The binder covers a largely helical face of an HMA domain-containing protein from Mageeibacillus indolicus. This surface is mostly nonpolar, with a lysine and an aspartate at one side. The binder is a 122-residue nanobody (VHH), numbered sequentially along its chain, as is the target. All structures and effects described here come from computation, and none has been measured experimentally.

Target sequence: MSLFGIKPNNNKYEITLHVKGMMCSHCEAMVNKALDVIPGIISHSAAAATGEVRIIAGEVLSEEMLAGAVTGLGYQLIDYQIRKL

Starting nanobody sequence: QVQLVESGGGLVQAGGSLRLSCAASGSIFYIITMGWYRQAPGKQRELVAVINFLGFTKYADSVEGRSTISSDNAKNTVYLQLSSLKPEDTAVYYCNADLTLLDDPSKLYDYWGQGTQVTVSS

Computed backbone of the complex, before any changes:
Amino acid sequence: MSLFGIKPNNNKYEITLHVKGMMCSHCEAMVNKALDVIPGIISHSAAAATGEVRIIAGEVLSEEMLAGAVTGLGYQLIDYQIRKL
Amino acid sequence: QVQLVESGGGLVQAGGSLRLSCAASGSIFYIITMGWYRQAPGKQRELVAVINFLGFTKYADSVEGRSTISSDNAKNTVYLQLSSLKPEDTAVYYCNADLTLLDDPSKLYDYWGQGTQVTVSS
């Protein structure tokens, strides 16, 4: 339902981050913990073995915001890719 | 080591409000998330509200619209404002923090307070 006839946004995006500095399963847990609270994220995963963080979101999440989350945990964002699903 | 100290619990009438506080202190730490859980007699501990280091918040459906979590980063303190309290909000409320320590920044530590009782009478 919309207050002014605006339909709900049905867009989904896949965001793939490559992150330097994730060395272990605890690093995965820290990334996942930070992402759990961010609105717009439908699901997420982090793999320390590859440095990959994959996010499914209902809206575009900016590289700048996600870089801030990653650097705030002590890691470095190497690459940000987004595609509409 | 890190200690979490809750305050602000007590007895309140239905429809009333309470503000819970949780202060973190101890070793040099960096908080990833901080928040509140509650456990009523005979029930499992459940999330009430959480805030992360970026300032994003999430609330349990059972308290959405009736609770507000906020932080004072200068004091390493989070607050939970509960309003329109109901007898079913009666529980022990626990502060929780997930954090890293300066000397072991690759490990996520999980700390809990001892809990503060909230009792809502009808």
């Amino acid at each position: 339902m919309s207050l002014f006839g605006i339909k709900p946004n049905n867009n989904k995006y896949e965001i793939t981050l490559h992150v330097k500095g994730m060395m272990c399963s605890h690093c995965e847990a820290m990334v996942n913990k930070a992402l759990d609270v961010i609105p717009g994220i439908i699901s997420h995963s982090a793999a320390a073995a590859t440095g990959e963080v994959r996010i499914i979101a209902g809206e575009v999440l900016s590289e700048e915001m996600l870089a801030g989350a990653v650097t705030g945990l002590g890691y470095q964002l190497i690459d940000y890719q987004i595609r509409k699903l | 080591q890190v200690q979490l100290v809750e305050s602000g619990g007590g007895l309140v009438q239905a429809g009333g409000s309470l503000r819970l506080s949780c202060a973190a202190s101890g070793s040099i730490f960096y908080i990833i998330t901080m928040g509140w859980y509650r456990q009523a007699p005979g029930k499992q501990r459940e999330l009430v509200a959480v805030i992360n280091f970026l300032g994003f918040t999430k609330y349990a459906d059972s308290v959405e619209g009736r609770s507000t979590i906020s932080s004072d980063n200068a004091k390493n303190t989070v607050y939970l404002q509960l309003s329109s309290l109901k007898p079913e909000d009666t529980a022990v409320y626990y502060c929780n923090a997930d954090l890293t320590l300066l000397d072991d920044p690759s490990k996520l530590y999980d700390y809990w307070g001892q809990g503060t009782q909230v009792t809502v009478s009808s």

In the starting model, the binder's CDR2 covers target Ala34, Val37 and Ala69, with Phe53 and Phe56 supplying aromatic packing. CDR1 meets target Lys33, Ala34 and Gly72, while CDR3 reaches target His26, Ala29 and Met30 and forms a salt bridge from its Asp98 to target Lys33. All mutations are in the binder, and each variant is made from the parent sequence, meaning the best design up to that point.

## Variant 1: Asn52Leu + Thr57Ile

Predicted binding after Asn52Leu + Thr57Ile is greatly reduced. In the parent, CDR2 residue Asn52 hydrogen-bonds to the backbone of target Ala34 and packs against Val37, which binder Thr57 only grazes. The variant cannot be placed reliably on the target. Leucine has no polar group to make that bond, a plausible cause, although the two mutations are not separated.

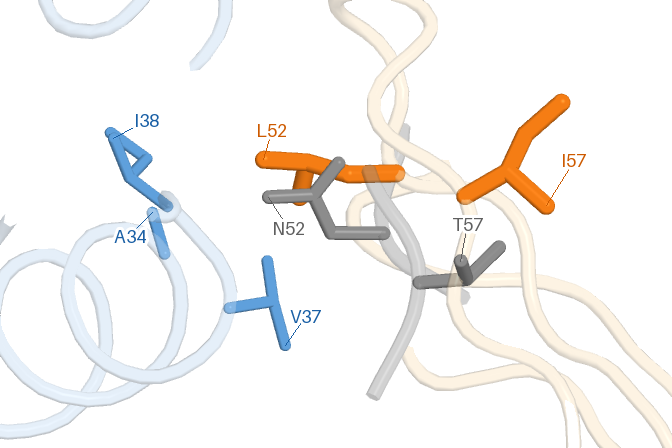
Asn52Leu + Thr57Ile near target Ala34, Val37 and Ile38, with old side chains in gray, new ones in orange and target residues in blue. In every panel, a dashed line is a polar contact in that particular model; the description keeps to bonds found in a majority of the models.

## Variant 2: Thr33Arg

Relative to the parent sequence, Thr33Arg strengthens the predicted association. Threonine at this CDR1 position only packs against target Lys33. Arginine keeps that contact and is long enough to form a salt bridge with target Asp36. The new charge pair appears to outweigh the closeness of the like-charged lysine. Thr33Arg is carried forward.

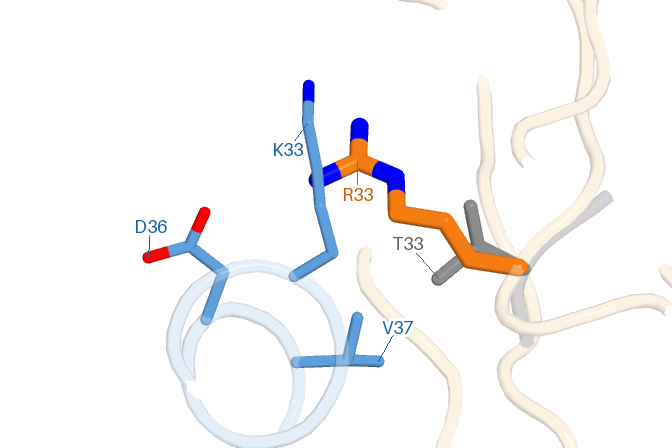
Thr33Arg beside target Lys33, Asp36 and Val37.

## Variant 3: Leu108Thr

Versus the parent, the Leu108Thr variant is predicted to be much the weaker binder. In the current parent, CDR3 residue Leu108 lies against target Ala29, Met30 and Lys33, and its backbone hydrogen-bonds to target His26. With threonine, no dependable binding arrangement emerges. A shorter, partly polar side chain probably covers this stretch of helix poorly.

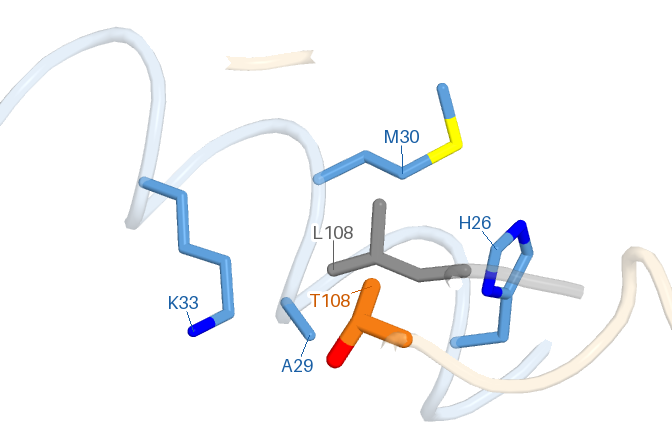
Leu108Thr with target His26, Ala29, Met30 and Lys33.

## Variant 4: Leu54Ile + Thr100Tyr

Modelled engagement of the target by the Leu54Ile + Thr100Tyr variant falls sharply. In the parent, Leu54 in CDR2 rests on target Ala69 and Thr100 in CDR3 on target Met30. The variant's position on the target is uncertain. Isoleucine branches closer to the backbone than leucine, and tyrosine is far larger than threonine, so either could disturb the fit.

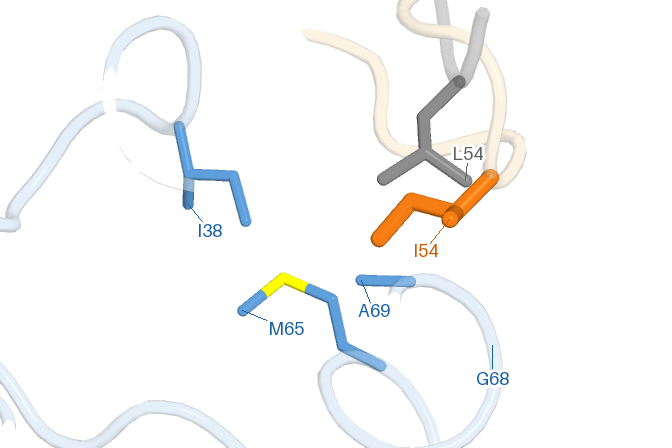
Leu54Ile with target Ile38, Met65, Gly68 and Ala69.

## Variant 5: Asn52Ser + Leu108Pro

With Asn52Ser + Leu108Pro, the target is expected to be held far more weakly. No convincing complex is obtained. Serine may be too short to reproduce the bond from Asn52 to target Ala34. Proline lacks a backbone NH and constrains the loop, which could disrupt the contacts of position 108 with target His26 and the adjoining helix.

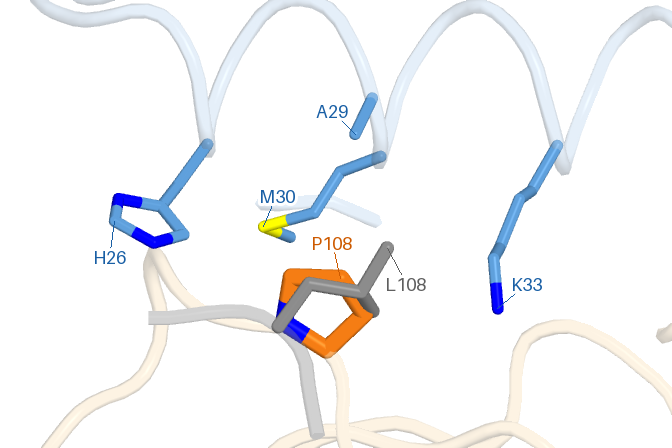
Leu108Pro with target His26, Ala29, Met30 and Lys33.

## Variant 6: Asn52Ser + Leu54Met

Computed binding after Asn52Ser + Leu54Met is strongly reduced. The mutations replace the CDR2 residues that contact target Ala34, Val37 and Ala69, and the model finds no settled orientation. Every variant so far that removes Asn52 fares similarly, suggesting that its amide matters, but each also carries a second mutation.

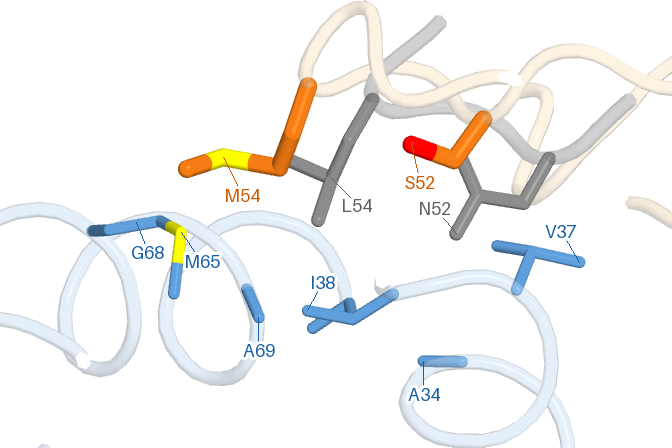
Asn52Ser + Leu54Met among target Ala34, Val37, Ile38, Met65, Gly68 and Ala69.

## Variant 7: Lys107Arg

Relative to the parent, Lys107Arg leaves the predicted association essentially unaltered. Both residues pack against target His26 from CDR3, and arginine gains no new partner. Either long, positively charged side chain seems adequate here. The parent keeps Lys107.

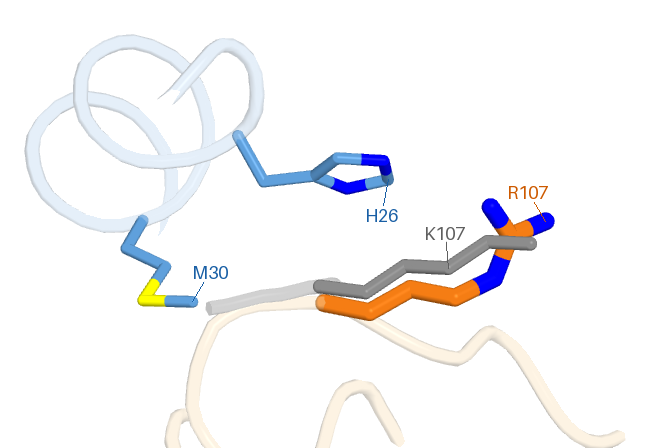
Lys107Arg next to target His26 and Met30.

## Variant 8: Thr100Tyr + Leu108Asn

The Thr100Tyr + Leu108Asn variant is computed to be a far weaker binder than the parent. Both original residues contact target Met30, and the variant has no reliable placement. Tyrosine may crowd the methionine, while asparagine brings a polar amide to a mostly nonpolar patch. Their individual effects are unresolved.

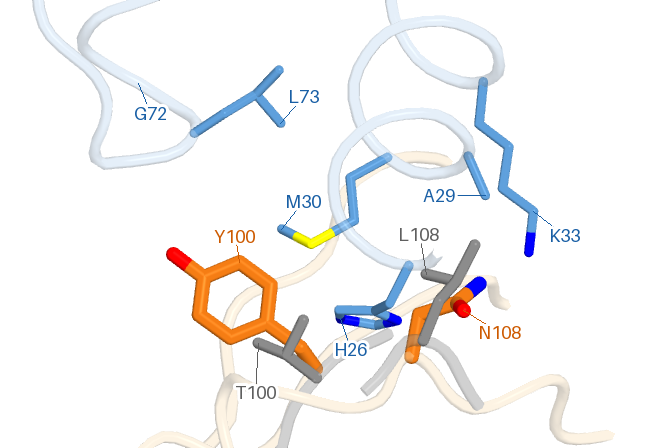
Thr100Tyr + Leu108Asn with target His26, Ala29, Met30, Lys33, Gly72 and Leu73.

## Variant 9: Leu54Gln + Thr57Ala

Predicted engagement of the target by the Leu54Gln + Thr57Ala variant increases. Whereas Leu54 only packs against target Ala69, glutamine keeps that contact, extends to Gly68 and hydrogen-bonds to the backbone of Met65. Ala57, like the threonine before it, merely brushes target Val37. Elsewhere, binder Tyr30 gains packing against target Gly72. The contacts point to the glutamine amide, though its contribution is not isolated. Both mutations join the parent sequence.

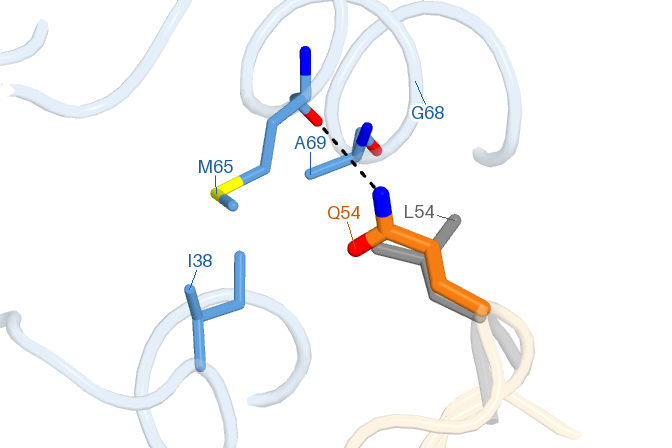
Leu54Gln with target Ile38, Met65, Gly68 and Ala69.

## Variant 10: Leu108Phe

Should Leu108Phe be adopted, the model holds the target much more weakly. The leucine's contacts with target His26, Ala29, Met30 and Lys33 give way to an ill-defined complex. Phenylalanine is also hydrophobic, so nonpolar character alone is apparently insufficient, and the rigid ring may be too bulky for the site.

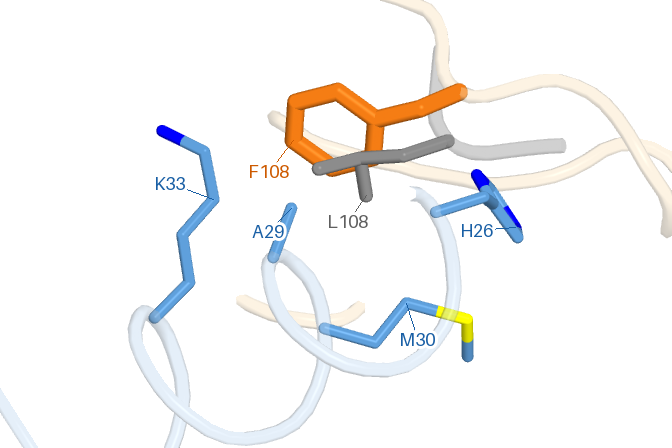
Leu108Phe with target His26, Ala29, Met30 and Lys33.

## Variant 11: Tyr30Arg + Leu102Ala

Predicted binding after Tyr30Arg + Leu102Ala is improved. In CDR1, Arg30 retains the tyrosine's hydrogen bond to the backbone of target Gly72, while its packing shifts from Gly72 to Leu73. CDR3 position 102 makes no persistent target contact as either leucine or alanine, and binder Leu108 loses its contact with target Lys33. The arginine's aliphatic stem may suit Leu73, but an indirect effect of Ala102 on its loop remains possible. Both mutations are retained.

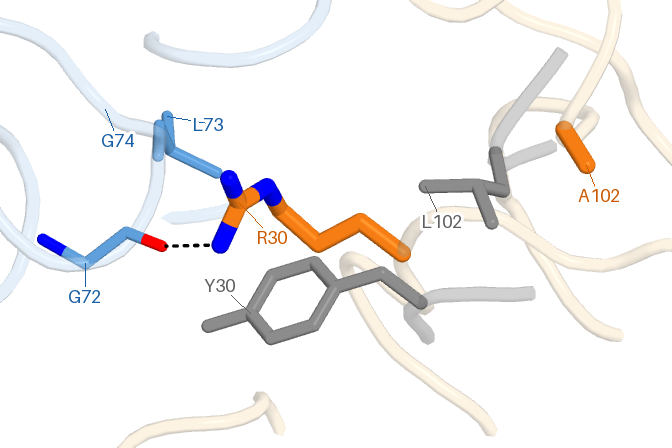
Tyr30Arg + Leu102Ala, with target Gly72, Leu73 and Gly74.

## Variant 12: Ser106Ile + Leu108Val

Relative to the parent, Ser106Ile + Leu108Val greatly weakens the modelled association. CDR3 position 106 stays peripheral, skimming target Cys24 and His26, and now Cys27 in place of Met30. Val108 packs against target Ala29, Met30 and Lys33 but lacks the backbone hydrogen bond to His26. Binder Arg33 gains a hydrogen bond to the backbone of target Lys33. Losing the His26 bond may contribute, although the contacts do not fully explain so large a decline.

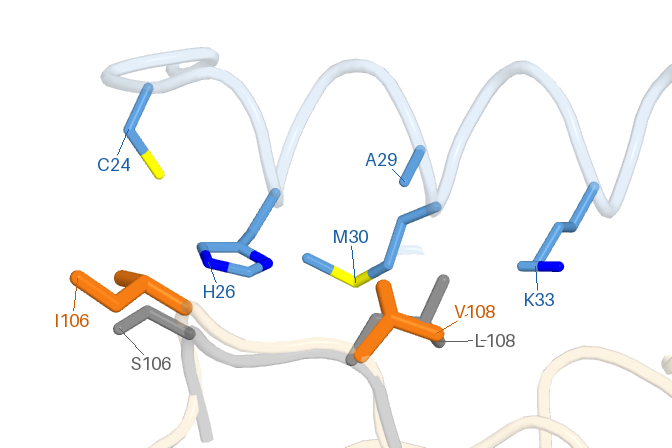
Ser106Ile + Leu108Val with target Cys24, His26, Ala29, Met30 and Lys33.

## Variant 13: Leu108Met

Versus the parent, the Leu108Met variant is predicted to be the weaker binder. Methionine keeps the packing against target Ala29 and Met30 and adds Lys33, but the backbone bond to His26 is again absent. The loss is milder than in the other variants at this position, perhaps because a flexible nonpolar chain best approximates leucine. Leucine's shape may be what positions the loop for that bond.

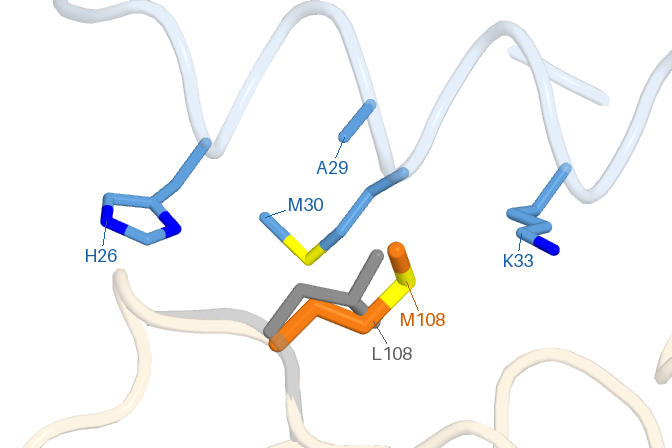
Leu108Met with target His26, Ala29, Met30 and Lys33.

## Variant 14: Arg33Tyr + Ser106Arg

Computed engagement of the target by the Arg33Tyr + Ser106Arg variant drops steeply. No trustworthy complex results. Tyrosine cannot form the salt bridge from position 33 to target Asp36, and arginine adds bulk and charge where Ser106 lightly touches target Cys24, His26 and Met30. This pair alone does not show which matters more.

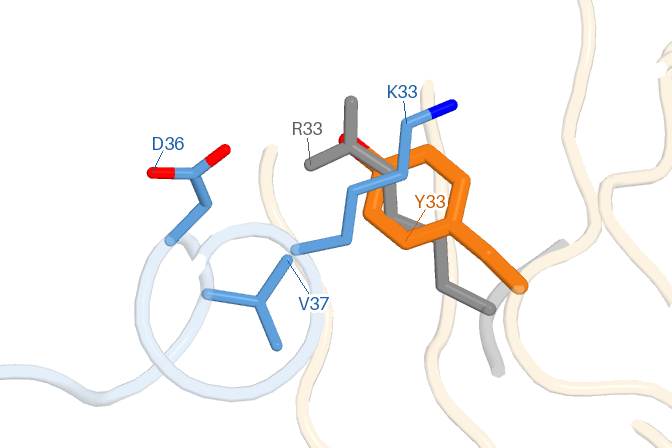
Arg33Tyr beside target Lys33, Asp36 and Val37.

## Variant 15: Ile32Gln

With Ile32Gln, the target is expected to be held much less tightly. In the parent, this CDR1 isoleucine packs against target Met30, Lys33 and Ala34, and the variant cannot be positioned with confidence. Glutamine probably puts a polar group where a compact hydrocarbon fits against the helix.

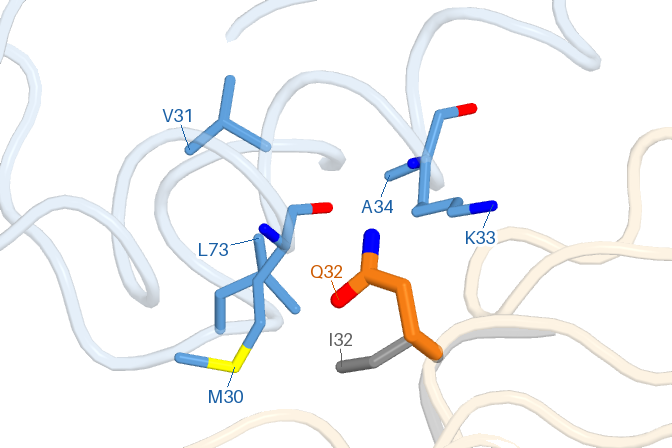
Ile32Gln, with the variant laid onto the parent's pose, beside target Met30, Val31, Lys33, Ala34 and Leu73.

## Variant 16: Arg30Lys + Gln54Val

Modelled binding after Arg30Lys + Gln54Val is severely reduced. The parent residues hydrogen-bond to the target backbone at Gly72 and Met65, respectively, and the variant adopts no clear binding mode. Valine cannot make a side-chain hydrogen bond, and lysine keeps the charge of arginine but not its geometry. Either or both may be responsible.

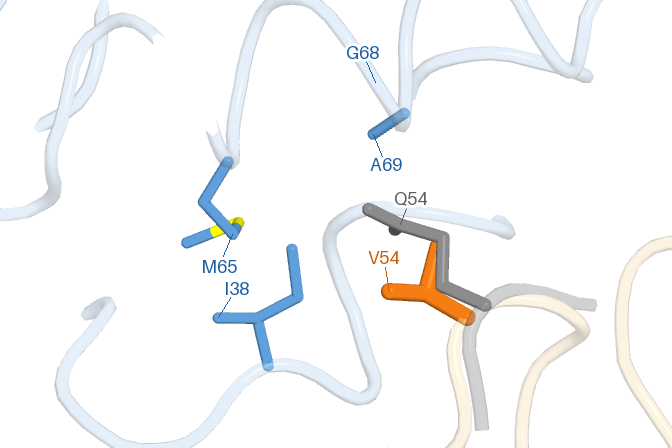
Gln54Val with target Ile38, Met65, Gly68 and Ala69.

## Variant 17: Arg33Tyr

Relative to the parent, Arg33Tyr alone greatly weakens the predicted association. The complex is again poorly defined, so this mutation is sufficient for a loss like that of variant 14. The likely causes are removal of the salt bridge to target Asp36 and a poor fit of the ring beside target Lys33. Together with variant 2, this supports a preference for arginine here.

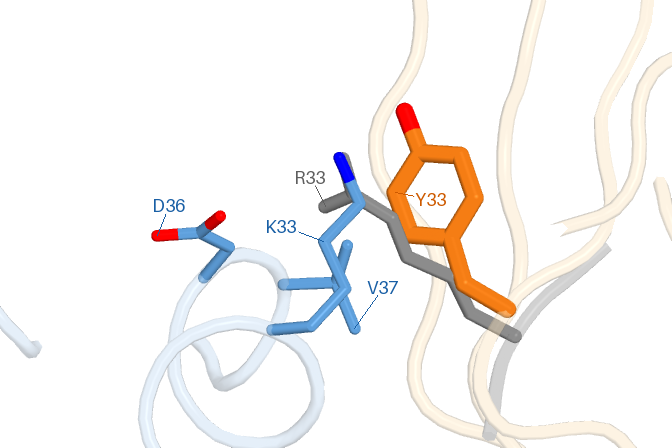
Arg33Tyr alone, with target Lys33, Asp36 and Val37.

## Final design and target preferences

The best design is variant 11, which carries Tyr30Arg + Thr33Arg + Leu54Gln + Thr57Ala + Leu102Ala. It is predicted to bind far better than the starting nanobody, with moderate confidence in the modelled interface.

Final nanobody sequence: QVQLVESGGGLVQAGGSLRLSCAASGSIFRIIRMGWYRQAPGKQRELVAVINFQGFAKYADSVEGRSTISSDNAKNTVYLQLSSLKPEDTAVYYCNADLTLADDPSKLYDYWGQGTQVTVSS

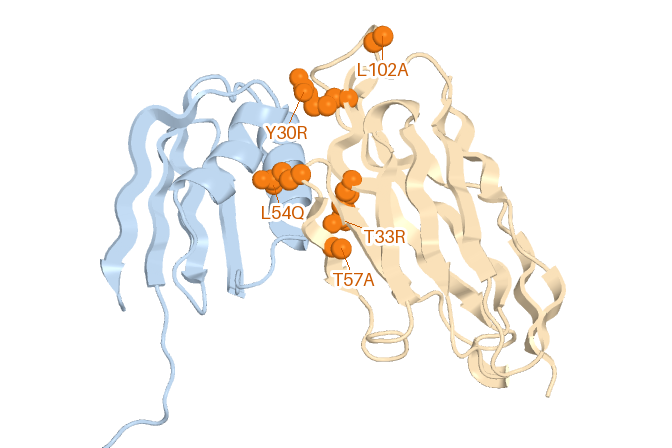
The final complex, with the target in pale blue, the binder in pale orange and side chains that differ from the start as orange spheres.

The predictions favor closely fitting aliphatic residues against the target helix bearing Ala29, Met30 and Ala34, namely isoleucine at binder position 32 and leucine at 108, whose backbone also bonds to target His26. They favor arginine at 33 to reach target Asp36, and accept lysine or arginine at 107. Binder Val50, Phe53, Phe56, Lys58 and Asp98 complete the modelled interface but are not varied.

The best design also uses polar side chains to engage the target backbone: Arg30 to Gly72, Asn52 to Ala34 and Gln54 to Met65. Evidence for these, and for keeping the small Thr100 against target Met30, comes only from paired mutations. The predictions most clearly disfavor glutamine at binder position 32, tyrosine at 33 and every tested replacement of Leu108, even nonpolar ones.